Antibody variants against an acidic face of ribosomal protein uL29

A surface rich in glutamate and aspartate is difficult to bind, because each carboxylate that an antibody covers loses water and needs another polar partner. Such a surface, largely helical, was the site studied here on bacterial uL29, a protein of the large ribosomal subunit. All structures and binding effects were computed, and none was measured.

The target sequence was: MKNSEILNLTTEEIVDQIAEERTTLSKLKFAHAVSAIENPNRIKYARKAIARLQTELSNRKSADASTEGETATEAQ

The starting antibody Fv was: VH: QVQLVQSGAEVKKPGASVKVSCKASGYTFTDFSIHWVRQAPGQGLEWMGYIIPSTGFTKYAQNFQDRVTMTRDTSISTAYMELSRLRSDDTAVYYCARRKVGRLLNPFFAYWGQGTTVTVSS VL: DIVMSQSPSSLSASVGDRVTITCKSSQSLLDSWGGYYLLAWYQQKPGKSPKLLIYWASNRESGVPDRFSGSGSGTDFTLTISSLQPEDFATYYCQQAYSGRTFGQGTKLEIK

Modelled complex:
């Protein structure tokens, strides 16, 4: 997922997507523990996706804490 | 200009499935989620869920969880909503919608498709 | 799930009247950082798609006449039309965007 795509997700969409990636990661870890045949790059990709989404969510939390809603709306 | 153009009206029998398309233009399709909303005759608006086109991630409203499937084809900037095991009370106008543009990430639907009438009758 | 209760369900009024439509959510719609309320109002005319009127409880969408105003906080929200025009006879919906989307059941505004 490109940075521009993540930046255009609403906060709700980021939270929903993190929850889905965590579920996927849990399933991948279980399948790997049972079989050791699963592609370990899928686990790495899922962790990286979660980290990128969490970083953007954290960035918004910091920015929103310092911003007036009306002023930001009028800016663009 | 942002446009969402939906497929034409459908008539279905109970138990069948319907797949409605929503073709987006005037923006980068993979940058915004597509939501689906339906409206039965003389009734209010009912949110069905959304898809994120870049990943195919979906979230469905609880009432539709076991019957709805949302997909997309990014090569033609088109989202799809498929509703299975149709009942007569699924007769409705089905809309696709997209959120308002803005750096404040406004989640409200400024852009709507024209609607697709689906009639389910025996 | 967040329930949206809208009242009245229907309303008859004359051109020039002031009308008020209310919407109540089952929980606060205040954004988690306290910036704005995740509540919108839509207008829908028969055979047409909904049109966004008000977002963040009180902000008018571009091109919406200033006779439309939104107010409220927490769980209680109001759409006011200060002087009805003939083109204002439509159905109005509130919508939350805090978690998923939920619309109020609608208020049909009819000519008396």
């Amino acid at each position: 997922m490109k940075n521009s795509e993540i930046l255009n997700l609403t906060t709700e969409e980021i939270v929903d997507q993190i929850a889905e990636e965590r579920t996927t990661l849990s399933k991948l870890k279980f399948a790997h523990a049972v079989s050791a045949i699963e592609n370990p790059n899928r686990i790495k990709y899922a962790r990286k996706a979660i980290a990128r989404l969490q970083t953007e969510l954290s960035n918004r939390k910091s920015a929103d804490a310092s911003t007036e809603g009306e002023t930001a709306t009028e800016a663009q | 200009q942002v446009q969402l153009v939906q497929s034409g009206a459908e008539v279905k029998k109970p138990g069948a499935s319907v797949k409605v398309s929503c073709k987006a233009s005037g923006y980068t399709f993979t940058d915004f989620s597509i939501h689906w909303v339906r409206q039965a005759p003389g009734q209010g608006l009912e949110w069905m869920g959304y898809i994120i086109p870049s990943t195919g991630f979906t979230k469905y409203a609880q009432n539709f969880q076991d019957r709805v499937t949302m997909t997309r084809d990014t090569s033609i900037s088109t989202a799809y909503m498929e509703l299975s095991r149709l009942r007569s009370d699924d007769t409705a106008v089905y809309y696709c919608a997209r959120r308002k543009v803005g750096r404040l990430l406004n989640p409200f639907f400024a852009y709507w498709g024209q609607g697709t009438t689906v009639t389910v009758s025996s | 799930d967040i329930v949206m209760s809208q009242s009245p369900s229907s309303l008859s009024a004359s051109v020039g009247d002031r009308v008020t439509i209310t919407c109540k959510s089952s929980q606060s719609l205040l954004d988690s950082w306290g910036g704005y309320y995740l509540l919108a109002w839509y207008q829908q005319k028969p055979g047409k798609s909904p049109k966004l009127l008000i977002y963040w409880a009180s902000n008018r969408e571009s091109g919406v006449p200033d006779r439309f105003s939104g107010s409220g906080s927490g769980t209680d929200f109001t759409l006011t039309i200060s002087s009805l025009q003939p083109e204002d006879f439509a159905t109005y919906y509130c919508q939350q965007a805090y978690s998923g989307r939920t619309f109020g059941q609608g208020t049909k505004l009819e000519i008396k």

Binder residues carry the prefix VH or VL, and all others belong to the target. Numbering is sequential along each chain and follows no antibody scheme. Each variant was made from, and compared with, the best design up to that point, called the working design.

The first variant, VH T55I, altered a CDR-H2 threonine that rested against Met1. Essentially, the edit moved predicted binding neither up nor down, and it was not kept. The pose shifted, but isoleucine still lay against Met1, suggesting that greater hydrophobicity added little there.

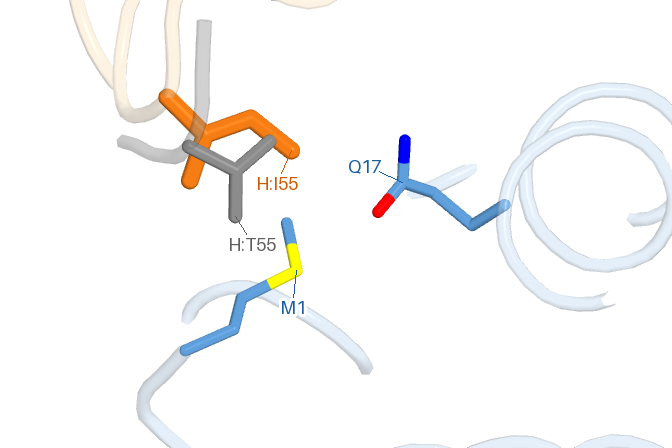
VH T55I is shown near Met1 and Gln17, with the old side chain gray, the new one orange and target residues blue. Dashes in these pictures mark polar contacts in a single prediction; only those that persist from model to model count as bonds in the text.

VL W56T replaced a CDR-L2 tryptophan that had no consistent contact with the target. In the model, the edit appeared to improve binding, and this variant became the working design. Threonine made no consistent contact either, but the pose changed and VH Phe32 settled against Asn8. The benefit was probably indirect, perhaps because removing a bulky ring let the Fv sit differently.

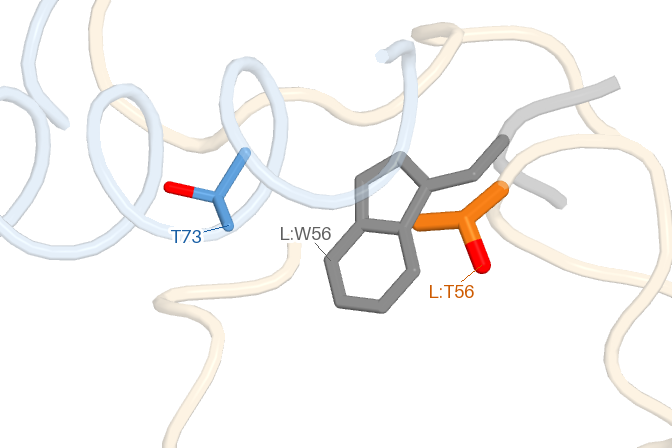
VL W56T is shown with Thr73.

VH R99L removed a CDR-H3 arginine that hydrogen-bonded to the backbone of Asn8. Checked in silico, the exchange looked neutral, and arginine was retained. Leucine packed against Thr10 in a shifted pose, while VL Arg101 lost its salt bridge to Glu12. The new packing may have offset the polar losses.

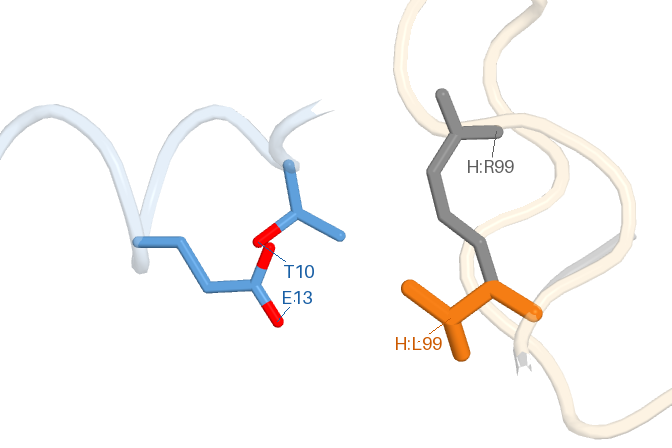
VH R99L is shown with Thr10 and Glu13, the old binder superposed on the new pose.

VH F32M/F57K changed two phenylalanines, the first lying against Asn8 and the second across Asp16, Gln17 and Glu20. According to the prediction, the pair weakened the hold on the target, and it was discarded. Methionine preserved the Asn8 contact, whereas lysine traded the broad packing for a salt bridge to Glu21. Losing an aromatic face from the helix was a plausible cause, although neither edit was tested alone.

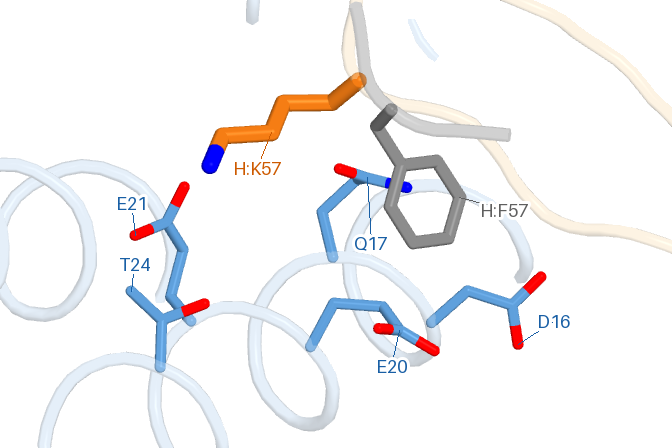
VH F57K is shown with Asp16, Gln17, Glu20 and Glu21.

VH D31N neutralized a CDR-H1 aspartate that sat close to the like charge of Glu5. Relative to the working design, computed binding was about unchanged, so aspartate stayed. Asparagine packed against Asn8. The repulsion it removed had presumably been mild, as it can be where water screens the charges.

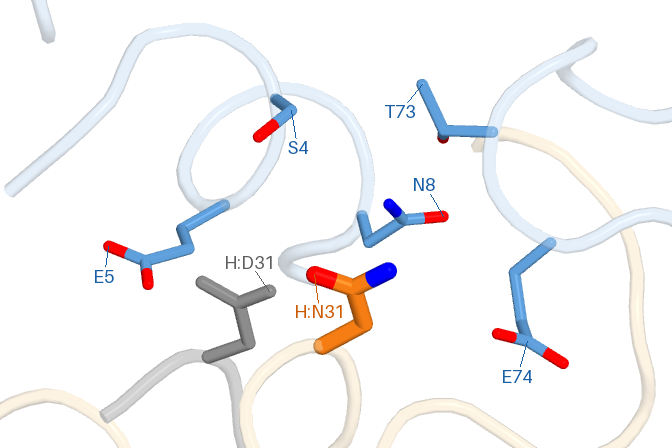
VH D31N is shown with Ser4, Glu5 and Asn8.

VH S54D replaced a CDR-H2 serine that lay against Glu5. In short, the edit pushed predicted binding downward and was rejected. The new carboxylate sat near that of Glu5, so repulsion, added bulk or both could have been responsible.

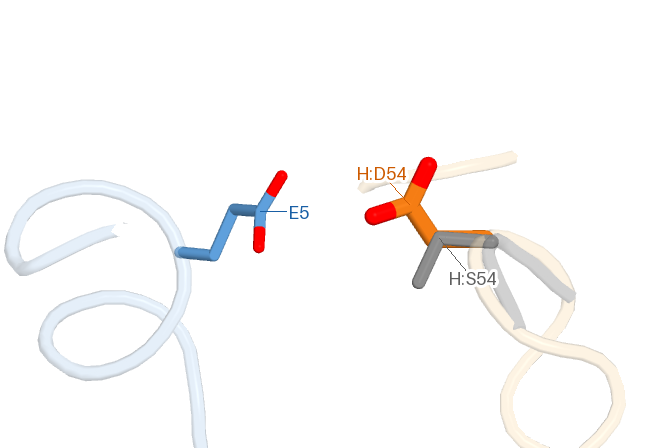
VH S54D is shown with Glu5, the old binder superposed on the new pose.

VL G100E/R101K altered two CDR-L3 residues that held Glu12, the glycine by a backbone hydrogen bond and the arginine by a salt bridge. In the model, the pair seemed to leave binding no better or worse, and it was not adopted. Lysine maintained the bridge, while glutamate only grazed Glu12. Preserving the positive partner may have been sufficient.

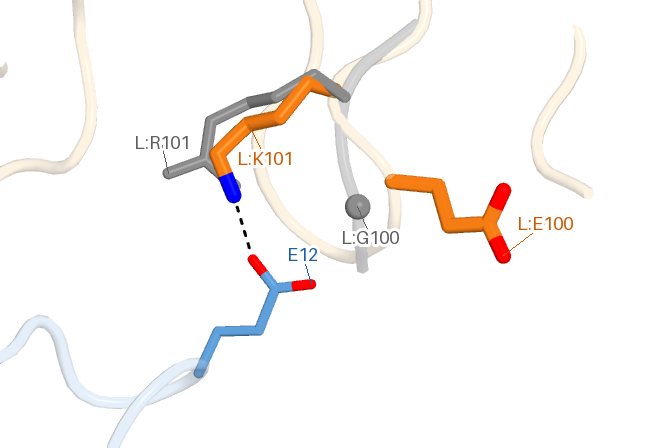
VL G100E/R101K is shown with Glu12, the old binder superposed on the new pose.

VH S54G/VL G34Q changed the serine beside Glu5 and a CDR-L1 glycine that brushed Asp64. Examined in silico, the combination looked about even and was set aside. The new glycine scarcely reached Glu5, glutamine lightly touched Thr11 and Ala65, and VH Asp31 gained a hydrogen bond to Ser4. A very small residue thus seemed acceptable at VH position 54, although compensation between the edits could not be excluded.

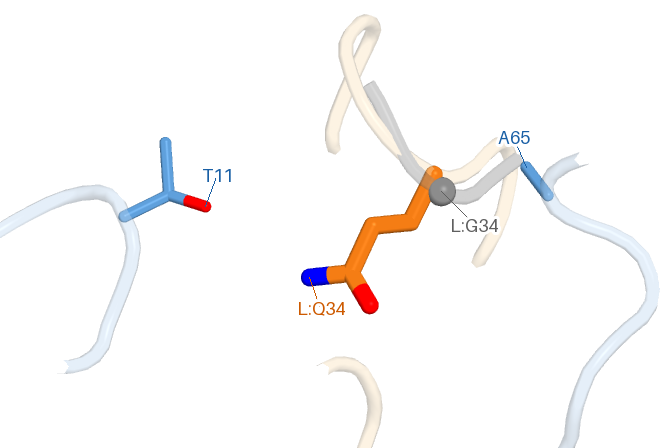
VL G34Q is shown with Thr11 and Ala65, the old binder superposed on the new pose.

VH S33I replaced a CDR-H1 serine that hydrogen-bonded to Glu13. The prediction made this variant poorer at holding the target, and serine was kept. No reliable pose emerged, so new contacts could not be assigned. A branched hydrocarbon would probably both crowd Glu13 and deprive it of a hydrogen-bond donor.

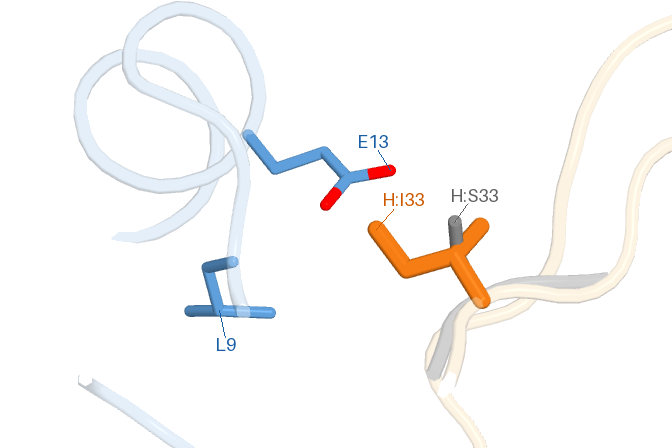
VH S33I is shown with Leu9 and Glu13, the variant superposed on the earlier design's pose.

VL W33K exchanged a CDR-L1 tryptophan that packed against Thr11, Leu57 and Lys61. Against the working design, modelled binding held roughly steady, and the edit was not carried forward. The new lysine touched only Lys61, which suggested that the wider reach of the ring contributed little net benefit.

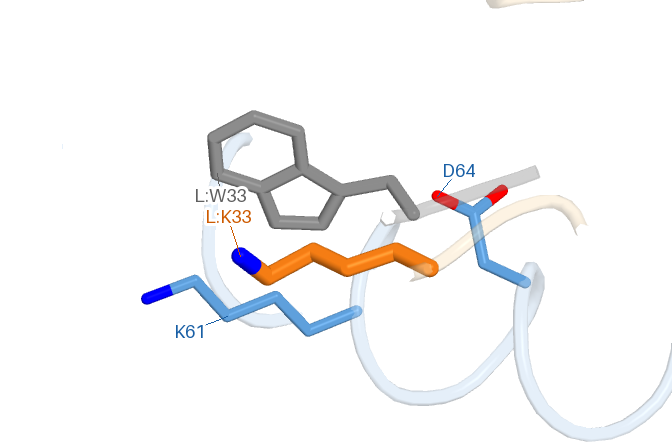
VL W33K is shown with Lys61 and Asp64, the old binder superposed on the new pose.

VL G35R added a side chain to a CDR-L1 glycine that had no stable target contact. Put simply, the edit pushed predicted binding upward, and it entered the working design. Arginine hydrogen-bonded to the backbone of Arg60, Lys61 and Ala63, and VH Lys59 gained a salt bridge to Glu12. Carbonyls near the C-terminal end of a helix often lack partners, which probably made this a good site for a guanidinium group.

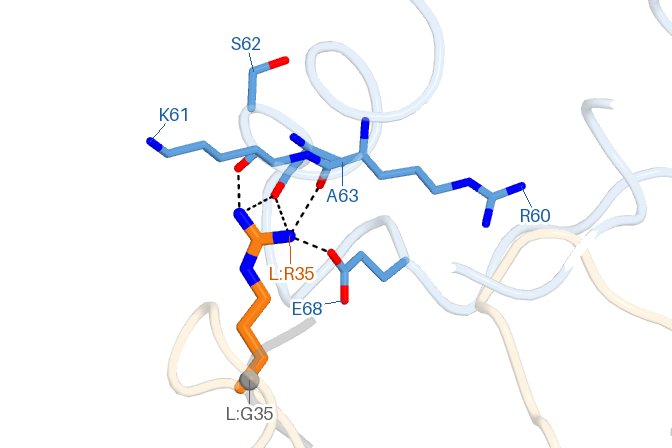
VL G35R is shown with Arg60, Lys61 and Ala63, the old binder superposed on the new pose.

VH I52V shortened a CDR-H2 isoleucine that contacted Leu9 and Gln17. In the model, the edit appeared to impair binding, and it was dropped. Valine still met Leu9 but no longer reached Gln17, so the extra carbon was apparently needed to span the two.

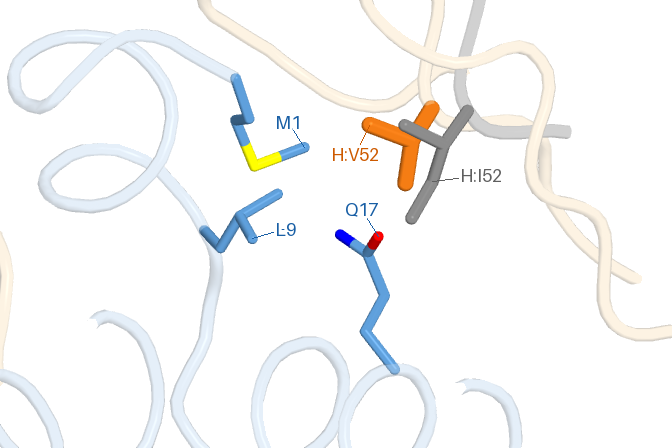
VH I52V is shown with Met1, Leu9 and Gln17.

VH L104G removed a CDR-H3 side chain that rested on Glu68. Evaluated in silico, the change looked like a draw, and leucine remained. The pose moved, leaving glycine in faint contact with Leu7, Leu9, Thr10, Thr11 and Arg60. Meanwhile, Arg60 lost its packing with VH Leu105 and its backbone hydrogen bond from VL Arg35, which may have cancelled any gain from the new position.

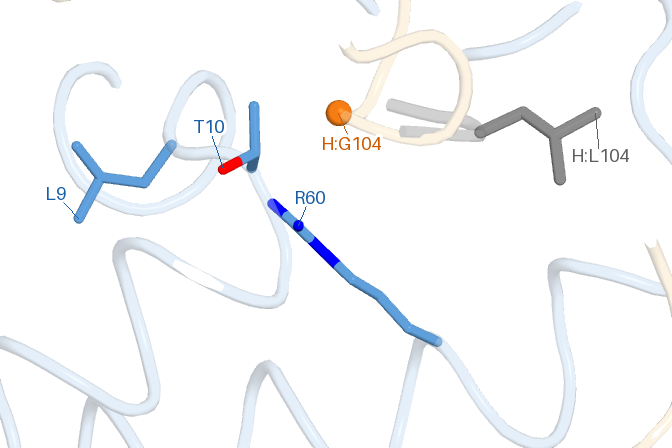
VH L104G is shown with Leu9, Thr10 and Arg60, the old binder superposed on the new pose.

VH T30I/R103S replaced a CDR-H1 threonine hydrogen-bonded to Glu5 and a CDR-H3 arginine that skimmed Glu70. According to the prediction, the pair loosened the grip on the target, and it was not kept. In an altered pose, isoleucine only grazed Glu5 and serine only grazed Thr67. VH Asp31 no longer sat near Glu5, but VH His35 lost its hydrogen bond to Glu13 and VH Pro107 its packing against Thr10. The lost bonds and packing probably outweighed the relieved repulsion, though neither edit could be singled out.

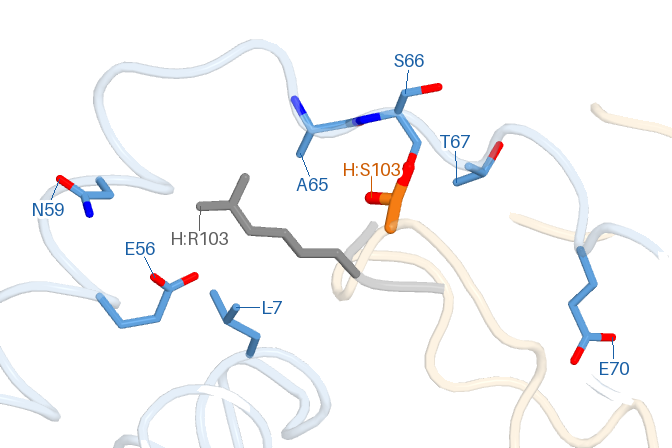
VH R103S is shown with Ala65, Ser66, Thr67 and Glu70.

VH S54N put an amide in place of the serine lying against Glu5. Relative to the working design, computed binding deteriorated, and serine stayed. Asparagine both packed against Glu5 and hydrogen-bonded to it, yet the bond between VH His35 and Glu13 disappeared. Taken with the aspartate and glycine variants, this suggested a size limit at the position, since charge alone could not explain all three.

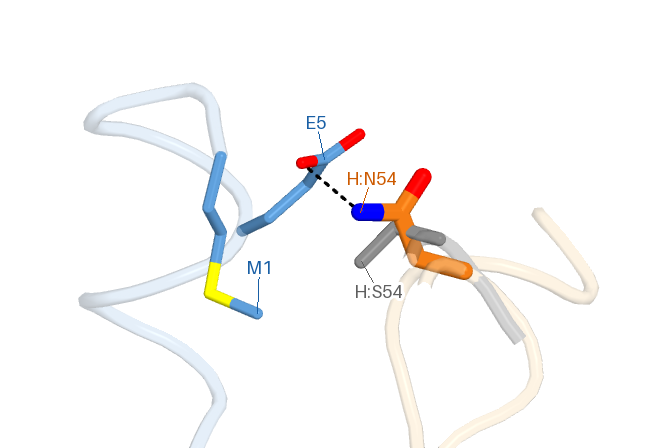
VH S54N is shown with Met1 and Glu5.

VH V101D/L105G changed two CDR-H3 residues, a valine resting on Glu74 and a leucine resting on Arg60. Overall, the pair moved predicted binding upward and was adopted. Aspartate made no lasting target contact, and glycine lightly touched Leu9, Thr10, Thr11 and Arg60. VH Leu104 took over the packing against Arg60, and VH Asp31 packed against Ser4. The loop may have settled into a better fit, but the effects of the two edits were not separated.

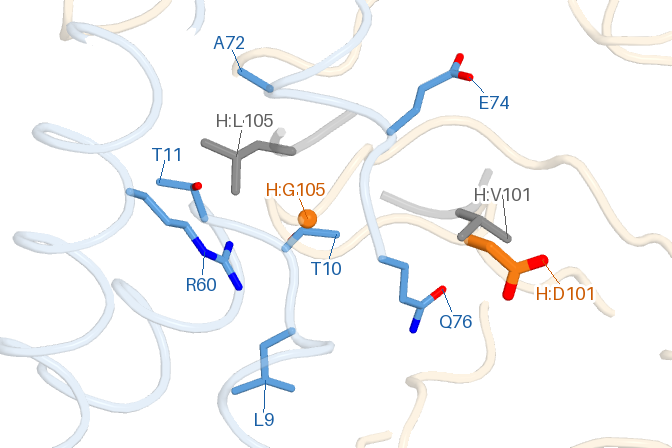
VH V101D/L105G is shown with Leu9, Thr10, Thr11, Arg60 and Glu74.

The best design of the series therefore combined VL W56T/G35R with VH V101D/L105G. It was predicted to bind far better than the starting Fv, and its interface was modelled with confidence. Its sequence was: VH: QVQLVQSGAEVKKPGASVKVSCKASGYTFTDFSIHWVRQAPGQGLEWMGYIIPSTGFTKYAQNFQDRVTMTRDTSISTAYMELSRLRSDDTAVYYCARRKDGRLGNPFFAYWGQGTTVTVSS VL: DIVMSQSPSSLSASVGDRVTITCKSSQSLLDSWGRYYLLAWYQQKPGKSPKLLIYTASNRESGVPDRFSGSGSGTDFTLTISSLQPEDFATYYCQQAYSGRTFGQGTKLEIK

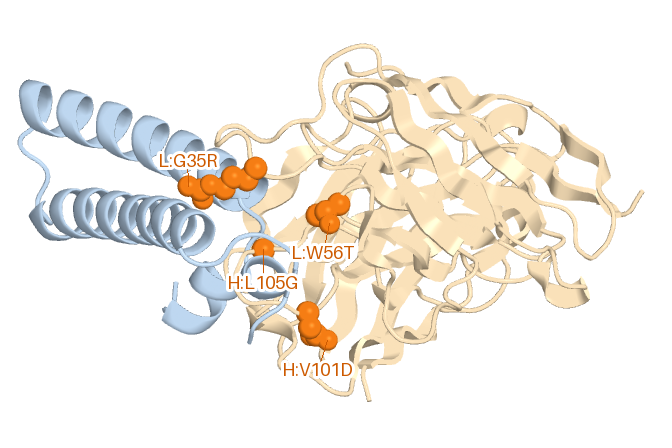
The final complex is shown with the target pale blue, the binder pale orange and side chains that differ from the start as orange spheres.

The predictions favored a binder that met the acidic helix with hydrogen-bond donors and positive charges. In the final model, VH Ser33 and VH His35 bonded to Glu13, VH Tyr50 and VH Lys59 engaged Asp16, and Glu12 was held by VH Lys59, VL Arg101 and the backbone of VL Gly100. Lysine also appeared to serve at VL position 101. Beside this polar core, the predictions preferred the full length of VH Ile52 across Leu9 and Gln17 and, less certainly, an aromatic ring at VH position 57.

Toward the target's C-terminus, they favored arginine at VL position 35, which in the final model bonded to the Lys61 backbone and formed a salt bridge with Asp64. They also favored threonine over tryptophan at VL position 56, and VH Asp101 together with VH Gly105. The changes to avoid, on this computed evidence, were a bulky hydrophobe at VH position 33, a shorter side chain at VH position 52 and a residue larger than serine at VH position 54, even one that added a hydrogen bond.